The binder covers a largely helical patch on a DUF2262 domain-containing protein from Fusobacterium. Aromatic and aliphatic side chains make up much of this surface, with glycines that leave the backbone accessible and several acidic residues alongside.

Target sequence: MKWYRTKEKNPVKQEAIAFFMREDDYDEYENGIFTVKKVAEDYYIILHNKDENIDILNLEDEKQEINRKIELEYQNNKFIVESLIAQMGGEFFVRYGLGVKEIEMLGSFKQMGGARLKLNNNKIVRIALNYSDLYDIQFFDGEKIEREYKDVYFDEIIDILLD

Starting binder, a helical minibinder of 79 residues: QRRERRRRLYDIFMELLRRLDEYLRKRFGGGDDDDELEELFREFFKYFRKFRRAMKQGDEDEAEEVLQEFKEKLEEFMQ

Here is the predicted structure of the unmutated complex.
């Protein structure tokens, strides 16, 4: 729901989808007008309390769409990180020239792409691509931001890291 | 124009780093000696430092000379 919007138009099904996509521990949902019960993996029946009508809700398509969006966001973030590493001089220069021992990809869903770098001294640097296609860089000491740079051009990253 | 020359010099530098990175992936991809790789990059890192210093000082002639030296060293290394 925070990062997924169903294409379903039926309000009863929308409500059930929102609930069961968020809460995977529940087999039933009820609101006084209808009851939704899980009858199999990804399959629910909707019982309308007043008129004995039965509807079927299949979450398989919704889960596939979410998984497709997750994969698309992952590929986009991967591309951003690979581009960042290339802009920093390549894998070996980043590791041995810049003193980076670990690289972690930032975010996978509608978040700024980029990387979290763990330096040889165990300090953390966050490099994120912003909406202007420039980089925001944050240096951390523990959980606190020690210093930060906004709107950094790709050819300035190395100098900032070597300061 | 000087801004165009600076961009071209930077693009050349990044291409030399890319070539070095690609070569090392092929040569050391399966059993790296971290100490050997670190020493190797320390040698090439000198060219990066000289290049960036020259570019910060606006000495584009020196920057270009450093890139030529880097290129020659890289070509010798890749032989």
């Amino acid at each position: 729901m925070k990062w997924y919007r169903t294409k379903e138009k039926n309000p009863v099904k929308q409500e059930a989808i929102a609930f069961f996509m968020r809460e995977d521990d529940y087999d039933e949902y009820e609101n006084g007008i209808f009851t939704v019960k899980k009858v199999a993996e990804d399959y629910y029946i909707i019982l309308h309390n007043k008129d004995e009508n039965i509807d079927i809700l299949n979450l398989e398509d919704e889960k596939q769409e979410i998984n497709r969006k997750i994969e698309l966001e992952y590929q986009n973030n991967k591309f951003i990180v690979e581009s960042l590493i290339a802009q920093m001089g390549g894998e070996f220069f980043v590791r041995y020239g810049l003193g980076v021992k670990e690289i972690e990809m930032l975010g996978s869903f509608k978040q700024m792409g980029g990387a979290r770098l763990k330096l040889n001294n165990n300090k953390i640097v966050r490099i994120a691509l912003n909406y202007s296609d420039l980089y925001d860089i944050q240096f951390f000491d523990g959980e606190k931001i020690e210093r930060e740079y906004k709107d950094v051009y790709f050819d300035e990253i190395i100098d900032i890291l070597l300061d | 124009q000087r801004r165009e020359r600076r961009r071209r010099l930077y693009d050349i530098f990044m291409e030399l780093l890319r070539r070095l990175d690609e070569y090392l992936r092929k040569r050391f991809g399966g059993g790296d000696d971290d100490d050997e790789l670190e020493e190797l990059f320390r040698e090439f890192f000198k060219y990066f430092r000289k290049f960036r210093r020259a570019m910060k000082q606006g000495d584009e002639d020196e920057a270009e000379e450093v890139l030529q030296e880097f290129k020659e060293k890289l070509e010798e290394f890749m032989q």

All structures and binding effects described here are computed, not measured. Each trial makes one or more replacements in the binder and is compared with the reference, the best design up to that point.

Trial 1. Binder F48, in helix 2, rests against target F93 and L162. In your opinion, does F48->Y push predicted affinity up or down?

Result: Up, and this variant becomes the reference. Y48 keeps those contacts, reaches target I158 and hydrogen-bonds to target D159, while binder M14 loosens its contact with target Q87. Tyrosine probably suits this spot because its ring covers nonpolar surface while its hydroxyl meets the neighbouring acid.

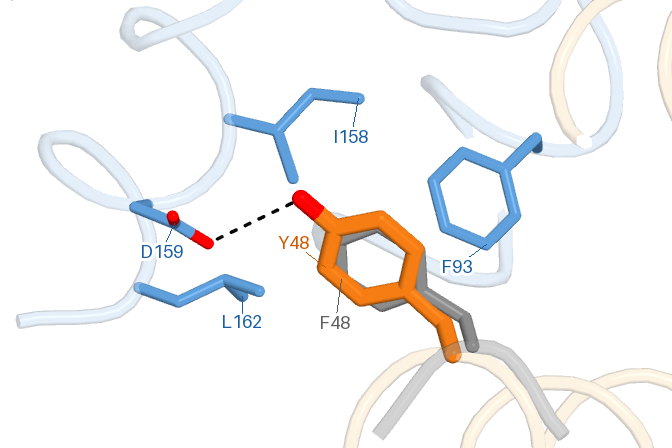
F48->Y, with the old side chain in gray, the new one in orange, and target F93, I158, D159 and L162 in blue. These views use one predicted model apiece and draw its polar contacts as dashes; the description keeps to bonds found in a majority of the models.

Trial 2. Binder R7 touches target F154, binder D34 hydrogen-bonds to target Y96, and binder L37 lies against target F92 and Y96. What is your verdict on R7->V, D34->S and L37->R together: a help, a hindrance or neither for predicted binding?

Result: A major hindrance. No reliable bound arrangement emerges. Putting a charge where leucine covers aromatic rings is a plausible cause, but the replacements are not tested separately.

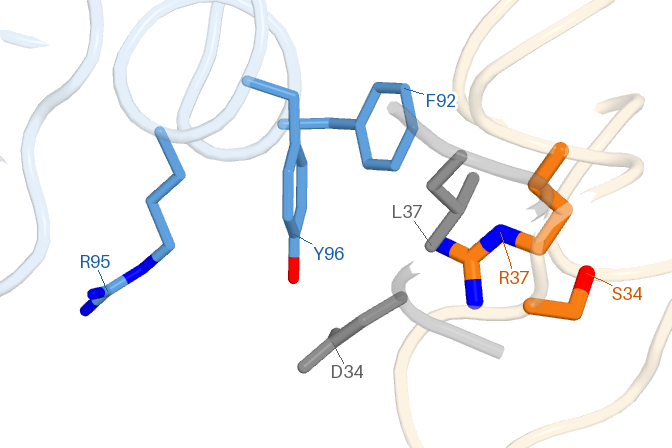
L37->R and D34->S beside target F92, R95 and Y96.

Trial 3. Binder R42, in helix 2, has no persistent contact with the target. Is the R42->M variant likely to gain or lose affinity?

Result: It is predicted to lose a great deal. The binder can no longer be placed with confidence, and the contacts do not explain why.

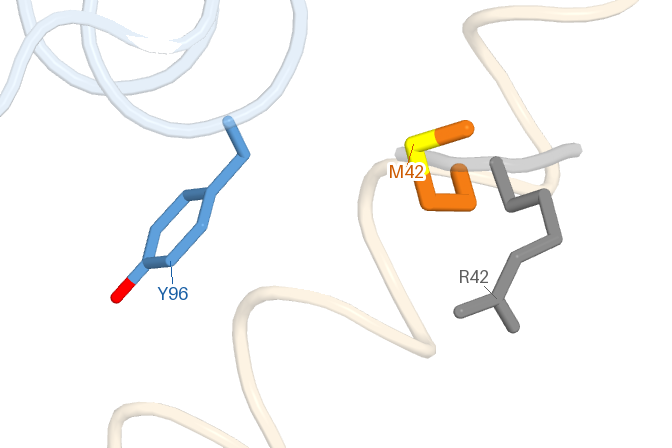
R42->M shown with target Y96.

Trial 4. Binder R7, in helix 1, meets target F154, and binder L37, in helix 2, meets target F92 and Y96. Does the variant with R7->V and L37->A lose predicted affinity?

Result: Yes, predicted affinity is lost. V7 only grazes target D155, and A37 retains target F92 but not Y96. Binder D34 also loses target Y96 and binder F45 loses target L162, although binder M14 regains target Q87 and binder R52 forms a salt bridge with target D163. Alanine may be too short to span the aromatic pair, though its effect is not isolated.

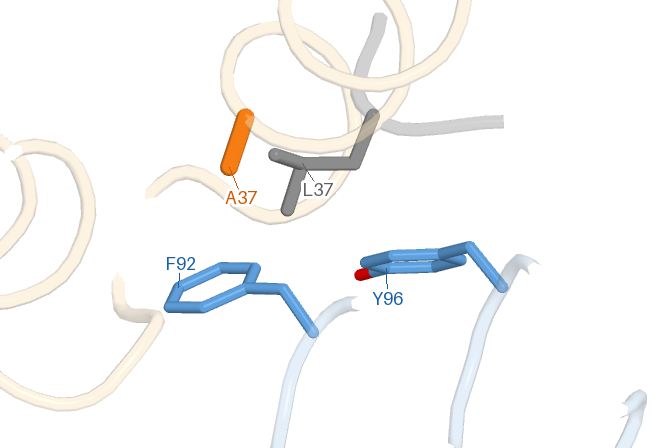
L37->A beside target F92 and Y96.

Trial 5. Binder L17, in helix 1, sits against target G89 and F93. Statement: L17->F would impair modelled recognition of the target. True?

Result: True, recognition is predicted to suffer badly, and no dependable complex forms in the model. Glycine lets a partner come close to the target backbone, so there may be room here for leucine but not for a rigid ring.

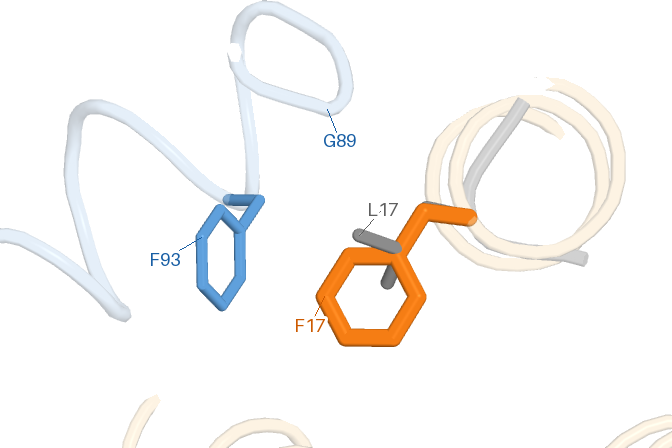
L17->F beside target G89 and F93.

Trial 6. Binder F41 nestles among target F92, F93 and Y96. Further along helix 2, R52 hydrogen-bonds to the backbone of target D155 and forms a salt bridge with target D159. Do F41->L and R52->K move predicted affinity up or down?

Result: Far down, with the binder's position left uncertain. Leucine may underfill the aromatic cluster, and lysine may not reproduce arginine's hydrogen bonds. Either could contribute.

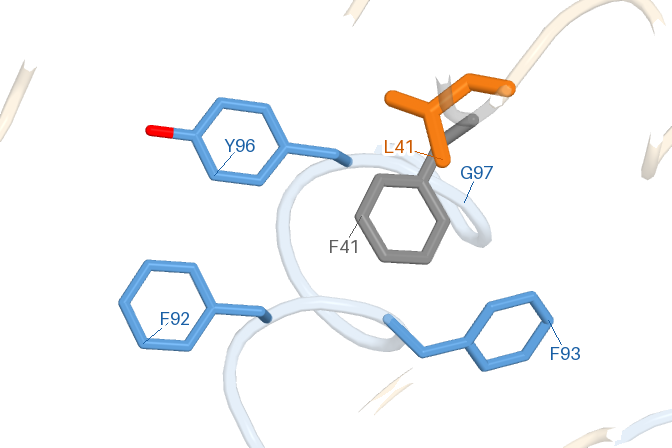
F41->L among target F92, F93, Y96 and G97.

Trial 7. Binder M14, in helix 1, lightly brushes target A86, Q87, G89 and I158. Is M14->H a help, a hindrance or neither?

Result: A severe hindrance to predicted binding, leaving no trustworthy contacts to inspect. A flexible, nonpolar methionine probably fits this space better than a polar ring. Light contact does not mean that a position is free to change.

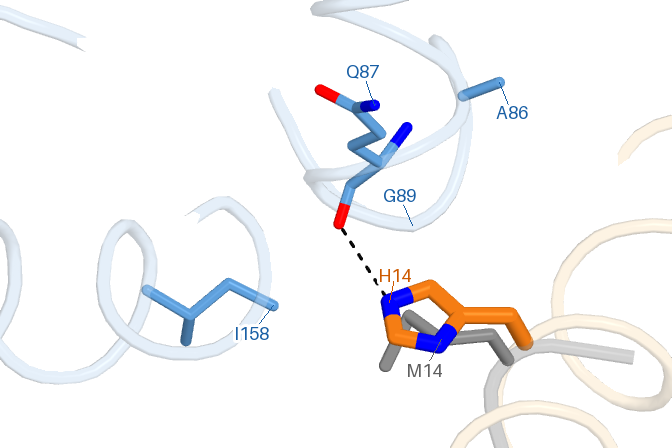
M14->H near target A86, Q87, G89 and I158.

Trial 8. Binder M14 skims the target around G89, binder D34 hydrogen-bonds to target Y96, and binder L37 covers target F92 and Y96. Would you expect M14->L, D34->N and L37->Y to gain or lose affinity?

Result: A large loss is predicted, with no convincing placement on the target. Branching at position 14, lost charge at 34 and extra bulk at 37 are all possible causes that this trial cannot separate.

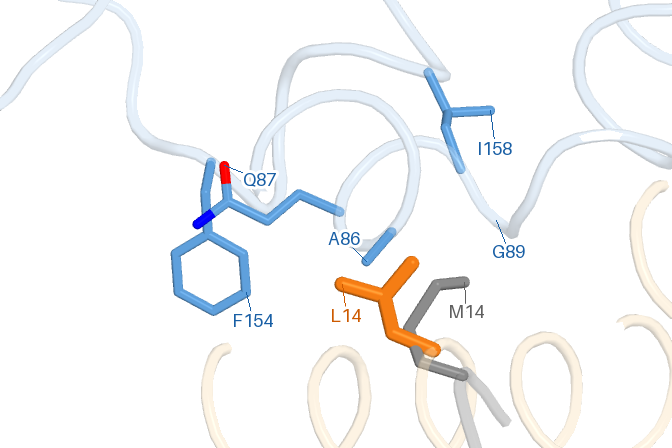
M14->L near target A86, Q87, G89, F154 and I158.

Trial 9. Binder D21, in helix 1, touches target G90 and hydrogen-bonds to the backbone of target E91 and F92, close to the negative charge of E91. Binder E38, in helix 2, leans on target Y96. Does the variant with D21->E and E38->K lose predicted affinity?

Result: No, it gains predicted affinity, and both replacements enter the reference. E21 keeps the backbone bonds and rests on target F92 instead of G90, still near the like charge. K38 stays against target Y96. Binder R7 picks up target Y153, and binder M14 settles onto target Q87 and G89. Glutamate's extra reach may seat helix 1 better, and lysine may suit the acidic target, but neither earns the credit alone.

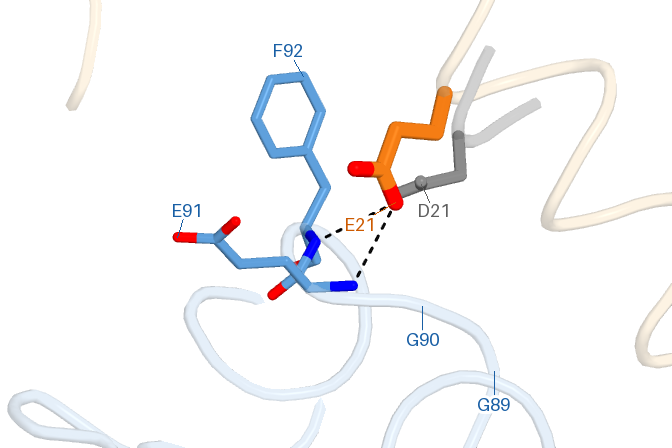
D21->E beside target G89, G90, E91 and F92.

Trial 10. Binder R3 just reaches target Y153, binder R7 lies on target Y153 and F154, and binder L37 contacts target F92 and Y96. Statement: R3->D, R7->K and L37->F would impair modelled recognition. True?

Result: True, the predicted impairment is large, and the binding geometry is unresolved. Aspartate might be repelled by target D155, or phenylalanine might crowd the target's rings.

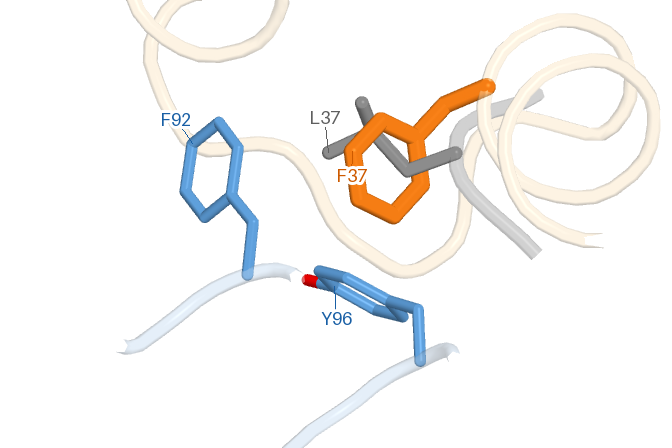
L37->F, overlaid on the reference's pose, with target F92 and Y96.

Trial 11. In the present reference, binder L17 still contacts target G89 and F93. Does L17->F send predicted affinity up or down in this setting?

Result: Sharply down, again without a credible bound structure. The same outcome in a different background supports the inference that the ring fits poorly here.

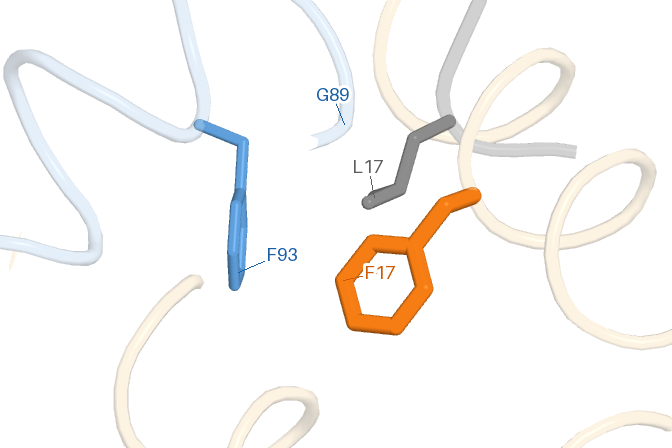
L17->F with target G89 and F93.

Trial 12. Binder R7 contacts target Y153 and F154, while binder R52 bonds to the backbone of target D155 and pairs with target D159. Binder E76, in helix 3, makes no lasting target contact. How do you judge R7->V, R52->S and E76->R: a help, a hindrance or neither?

Result: A help to predicted binding, and all three join the reference. V7 keeps target F154, S52 hydrogen-bonds to target D159, and R76 remains without a steady partner. Binder M14 loses target Q87. These contacts do not readily explain the gain. Since valine at position 7 is acceptable here, the losses in trials 2 and 4 more likely involve the replacements that accompany it there.

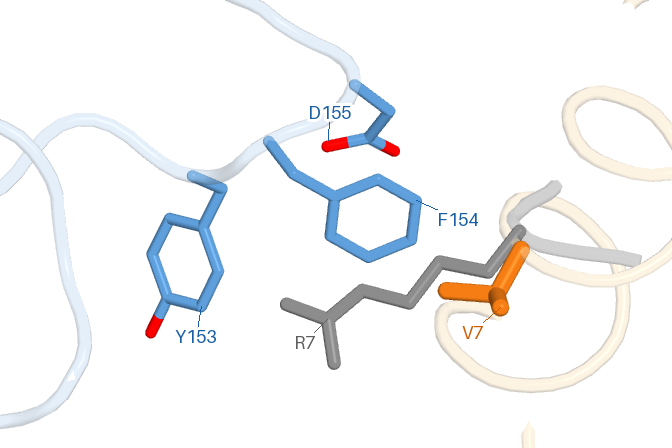
R7->V near target Y153, F154 and D155.

Trial 13. Binder R3 now lies on target Y153 and forms a salt bridge with target D155. Binder F41 contacts target F92, F93 and Y96, and binder Y48 engages target F93, I158, L162 and D159. Is a variant with R3->H, F41->W and Y48->M likely to gain or lose affinity?

Result: It is expected to lose heavily, and its position on the target is in doubt. Histidine would probably weaken the salt bridge, tryptophan may be too large, and methionine lacks tyrosine's ring and hydroxyl. Their individual shares are unknown.

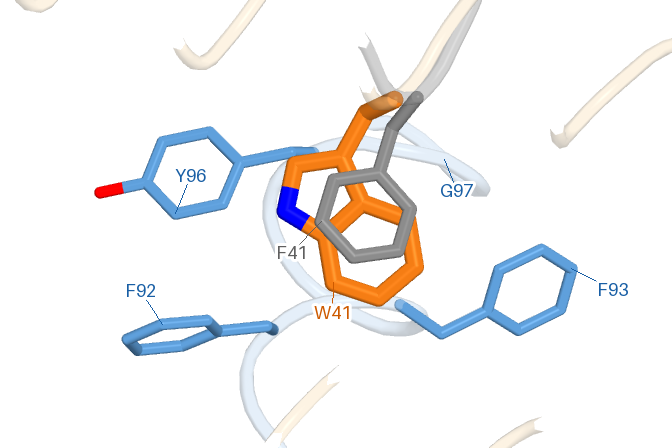
F41->W, overlaid on the reference's pose, with target F92, F93, Y96 and G97.

Trial 14. Binder R25 forms a salt bridge with target E91 and touches target F92, while binder R42 and R53 have no regular target partners. Does the variant with R25->K, R42->M and R53->A lose predicted affinity?

Result: No, predicted affinity is roughly preserved, and the reference stays as it is. K25 keeps target F92 without the salt bridge, and binder M14 slips off target G89. That bridge therefore seems dispensable. R42->M, so costly in trial 3, is tolerated here, which suggests that its effect depends on the surrounding sequence.

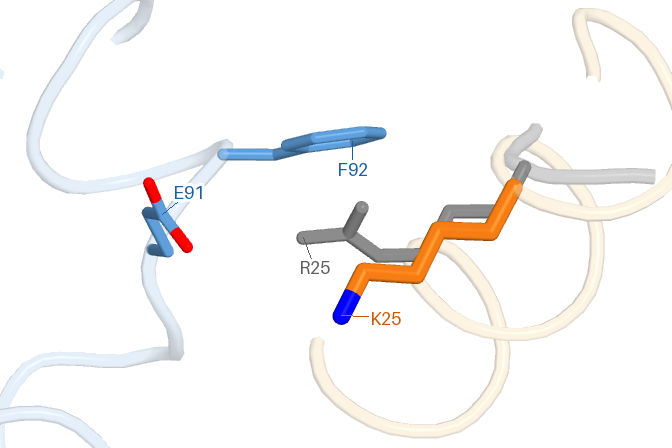
R25->K beside target E91 and F92.

Trial 15. Binder L17 rests on target G89 and F93, and binder R25 engages target E91 and F92. Statement: L17->F with R25->K would impair modelled recognition. True?

Result: True, predicted recognition deteriorates greatly, with no well-defined complex. R25->K is tolerated in trial 14, whereas L17->F is damaging alone, so phenylalanine is the likelier cause.

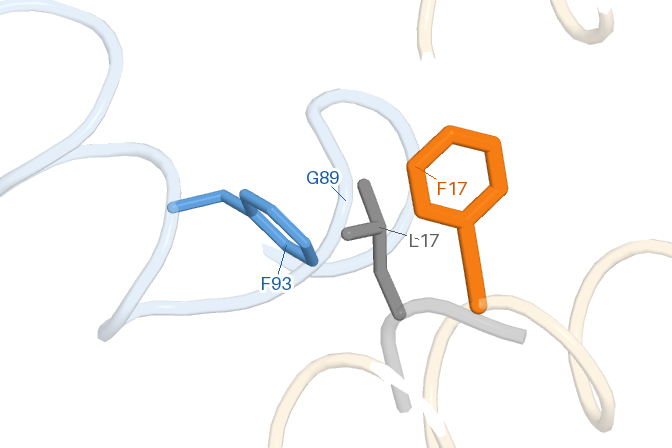
L17->F next to target G89 and F93.

Trial 16. Binder Y10 hydrogen-bonds to the backbone of target Q87 and lies against target F154 and D155. Binder L17 covers target G89 and F93, and binder L37 covers target F92 and Y96. Would Y10->H, L17->K and L37->D push predicted affinity up or down?

Result: Steeply down, and no reliable binding mode is found. Burying charges in place of the leucines is probably costly, and histidine may fall short of the backbone that tyrosine reaches.

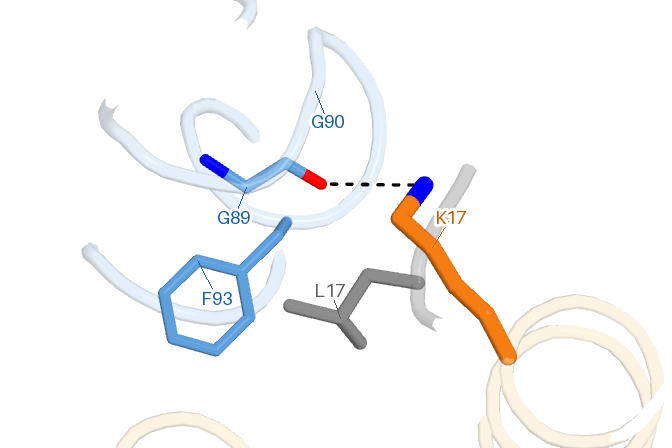
L17->K beside target G89, G90 and F93.

Trial 17. Binder R3 engages target Y153 and D155, and binder L37 meets target F92 and Y96. Binder Y48 sits on target F93, I158 and L162 while bonding to target D159. What is your verdict on R3->K, L37->F and Y48->L: a help, a hindrance or neither?

Result: A large hindrance to predicted binding, and the new contacts cannot be read with confidence. Losing tyrosine's hydrogen bond would fit the lesson of trial 1, but L37->F also appears in the loss in trial 10.

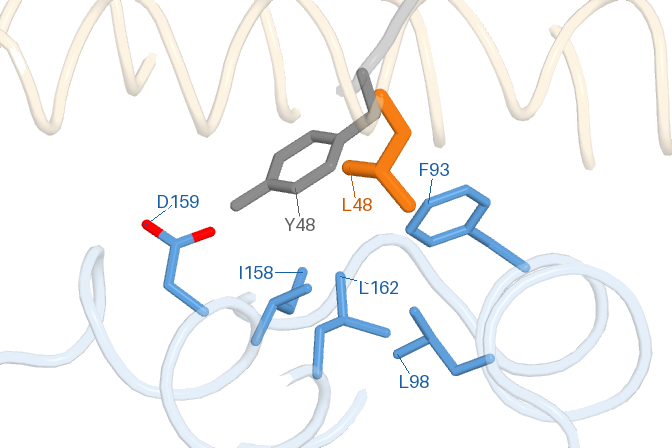
Y48->L, overlaid on the reference's pose, with target F93, L98, I158, D159 and L162.

Trial 18. Along binder helix 2, D34 hydrogen-bonds to target Y96, L37 touches target F92 and Y96, and F41 touches target F92, F93 and Y96. Is a variant with D34->N, L37->I and F41->L likely to gain or lose affinity?

Result: It is predicted to lose a great deal. N34 only brushes target Y96, I37 keeps target F92 but loses Y96, and L41 no longer reaches target F93. Binder L17 also leaves target G89, while binder D32 gains a backbone hydrogen bond with target Y96. Each replacement looks conservative, yet together they appear to loosen the fit around the aromatic cluster.

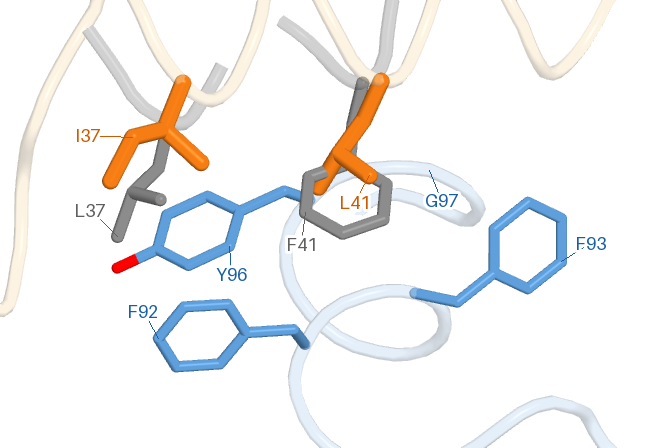
F41->L and L37->I with target F92, F93, Y96 and G97.

The best design overall comes from trial 12 and is predicted to bind far better than the start. It carries R7->V, D21->E, E38->K, F48->Y, R52->S and E76->R, and its interface is modelled with confidence.

Final sequence: QRRERRVRLYDIFMELLRRLEEYLRKRFGGGDDDDELKELFREFFKYYRKFSRAMKQGDEDEAEEVLQEFKEKLERFMQ

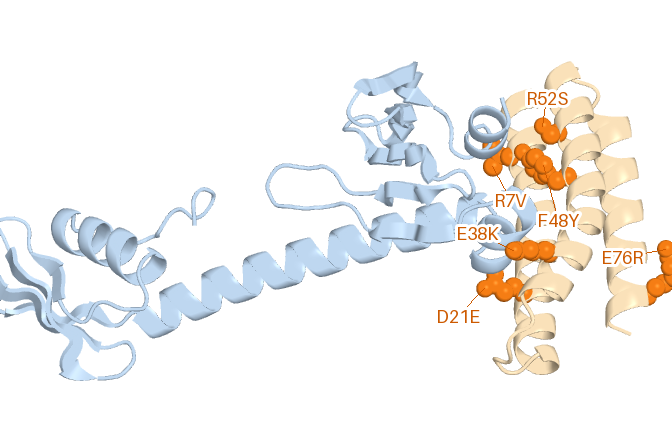
The whole final complex, with the target in pale blue, the binder in pale orange and the side chains that differ from the start as orange spheres.

The predictions favor a binder whose first two helices fit closely around target F92, F93 and Y96, using leucines at binder positions 17, 24 and 37 and phenylalanines at 41 and 45. The evidence is most direct for L17, since positions 37 and 41 change only alongside others, and 24 and 45 are untested. The clearest single gain is tyrosine at binder position 48, which combines nonpolar contact with a hydrogen bond to target D159.

Around this core, the favored binder keeps a flexible M14 near target G89, bonds to the target backbone through Y10 and E21, and holds target Y96 with D34 and K38. Its R3 and R6 pair with target D155, its V7 touches target F154, and its S52 bonds to target D159. Support for binder E21, K38, V7, S52 and R76 comes only from combinations, and position 25 appears to accept either arginine or lysine.

The predictions argue against phenylalanine at binder position 17 and histidine at 14. With less certainty about individual causes, they also disfavor charges in the nonpolar core, replacing L37 or F41 with smaller, larger or differently branched side chains, and giving up Y48. On this surface, the shape of a side chain appears to matter as well as its hydrophobicity.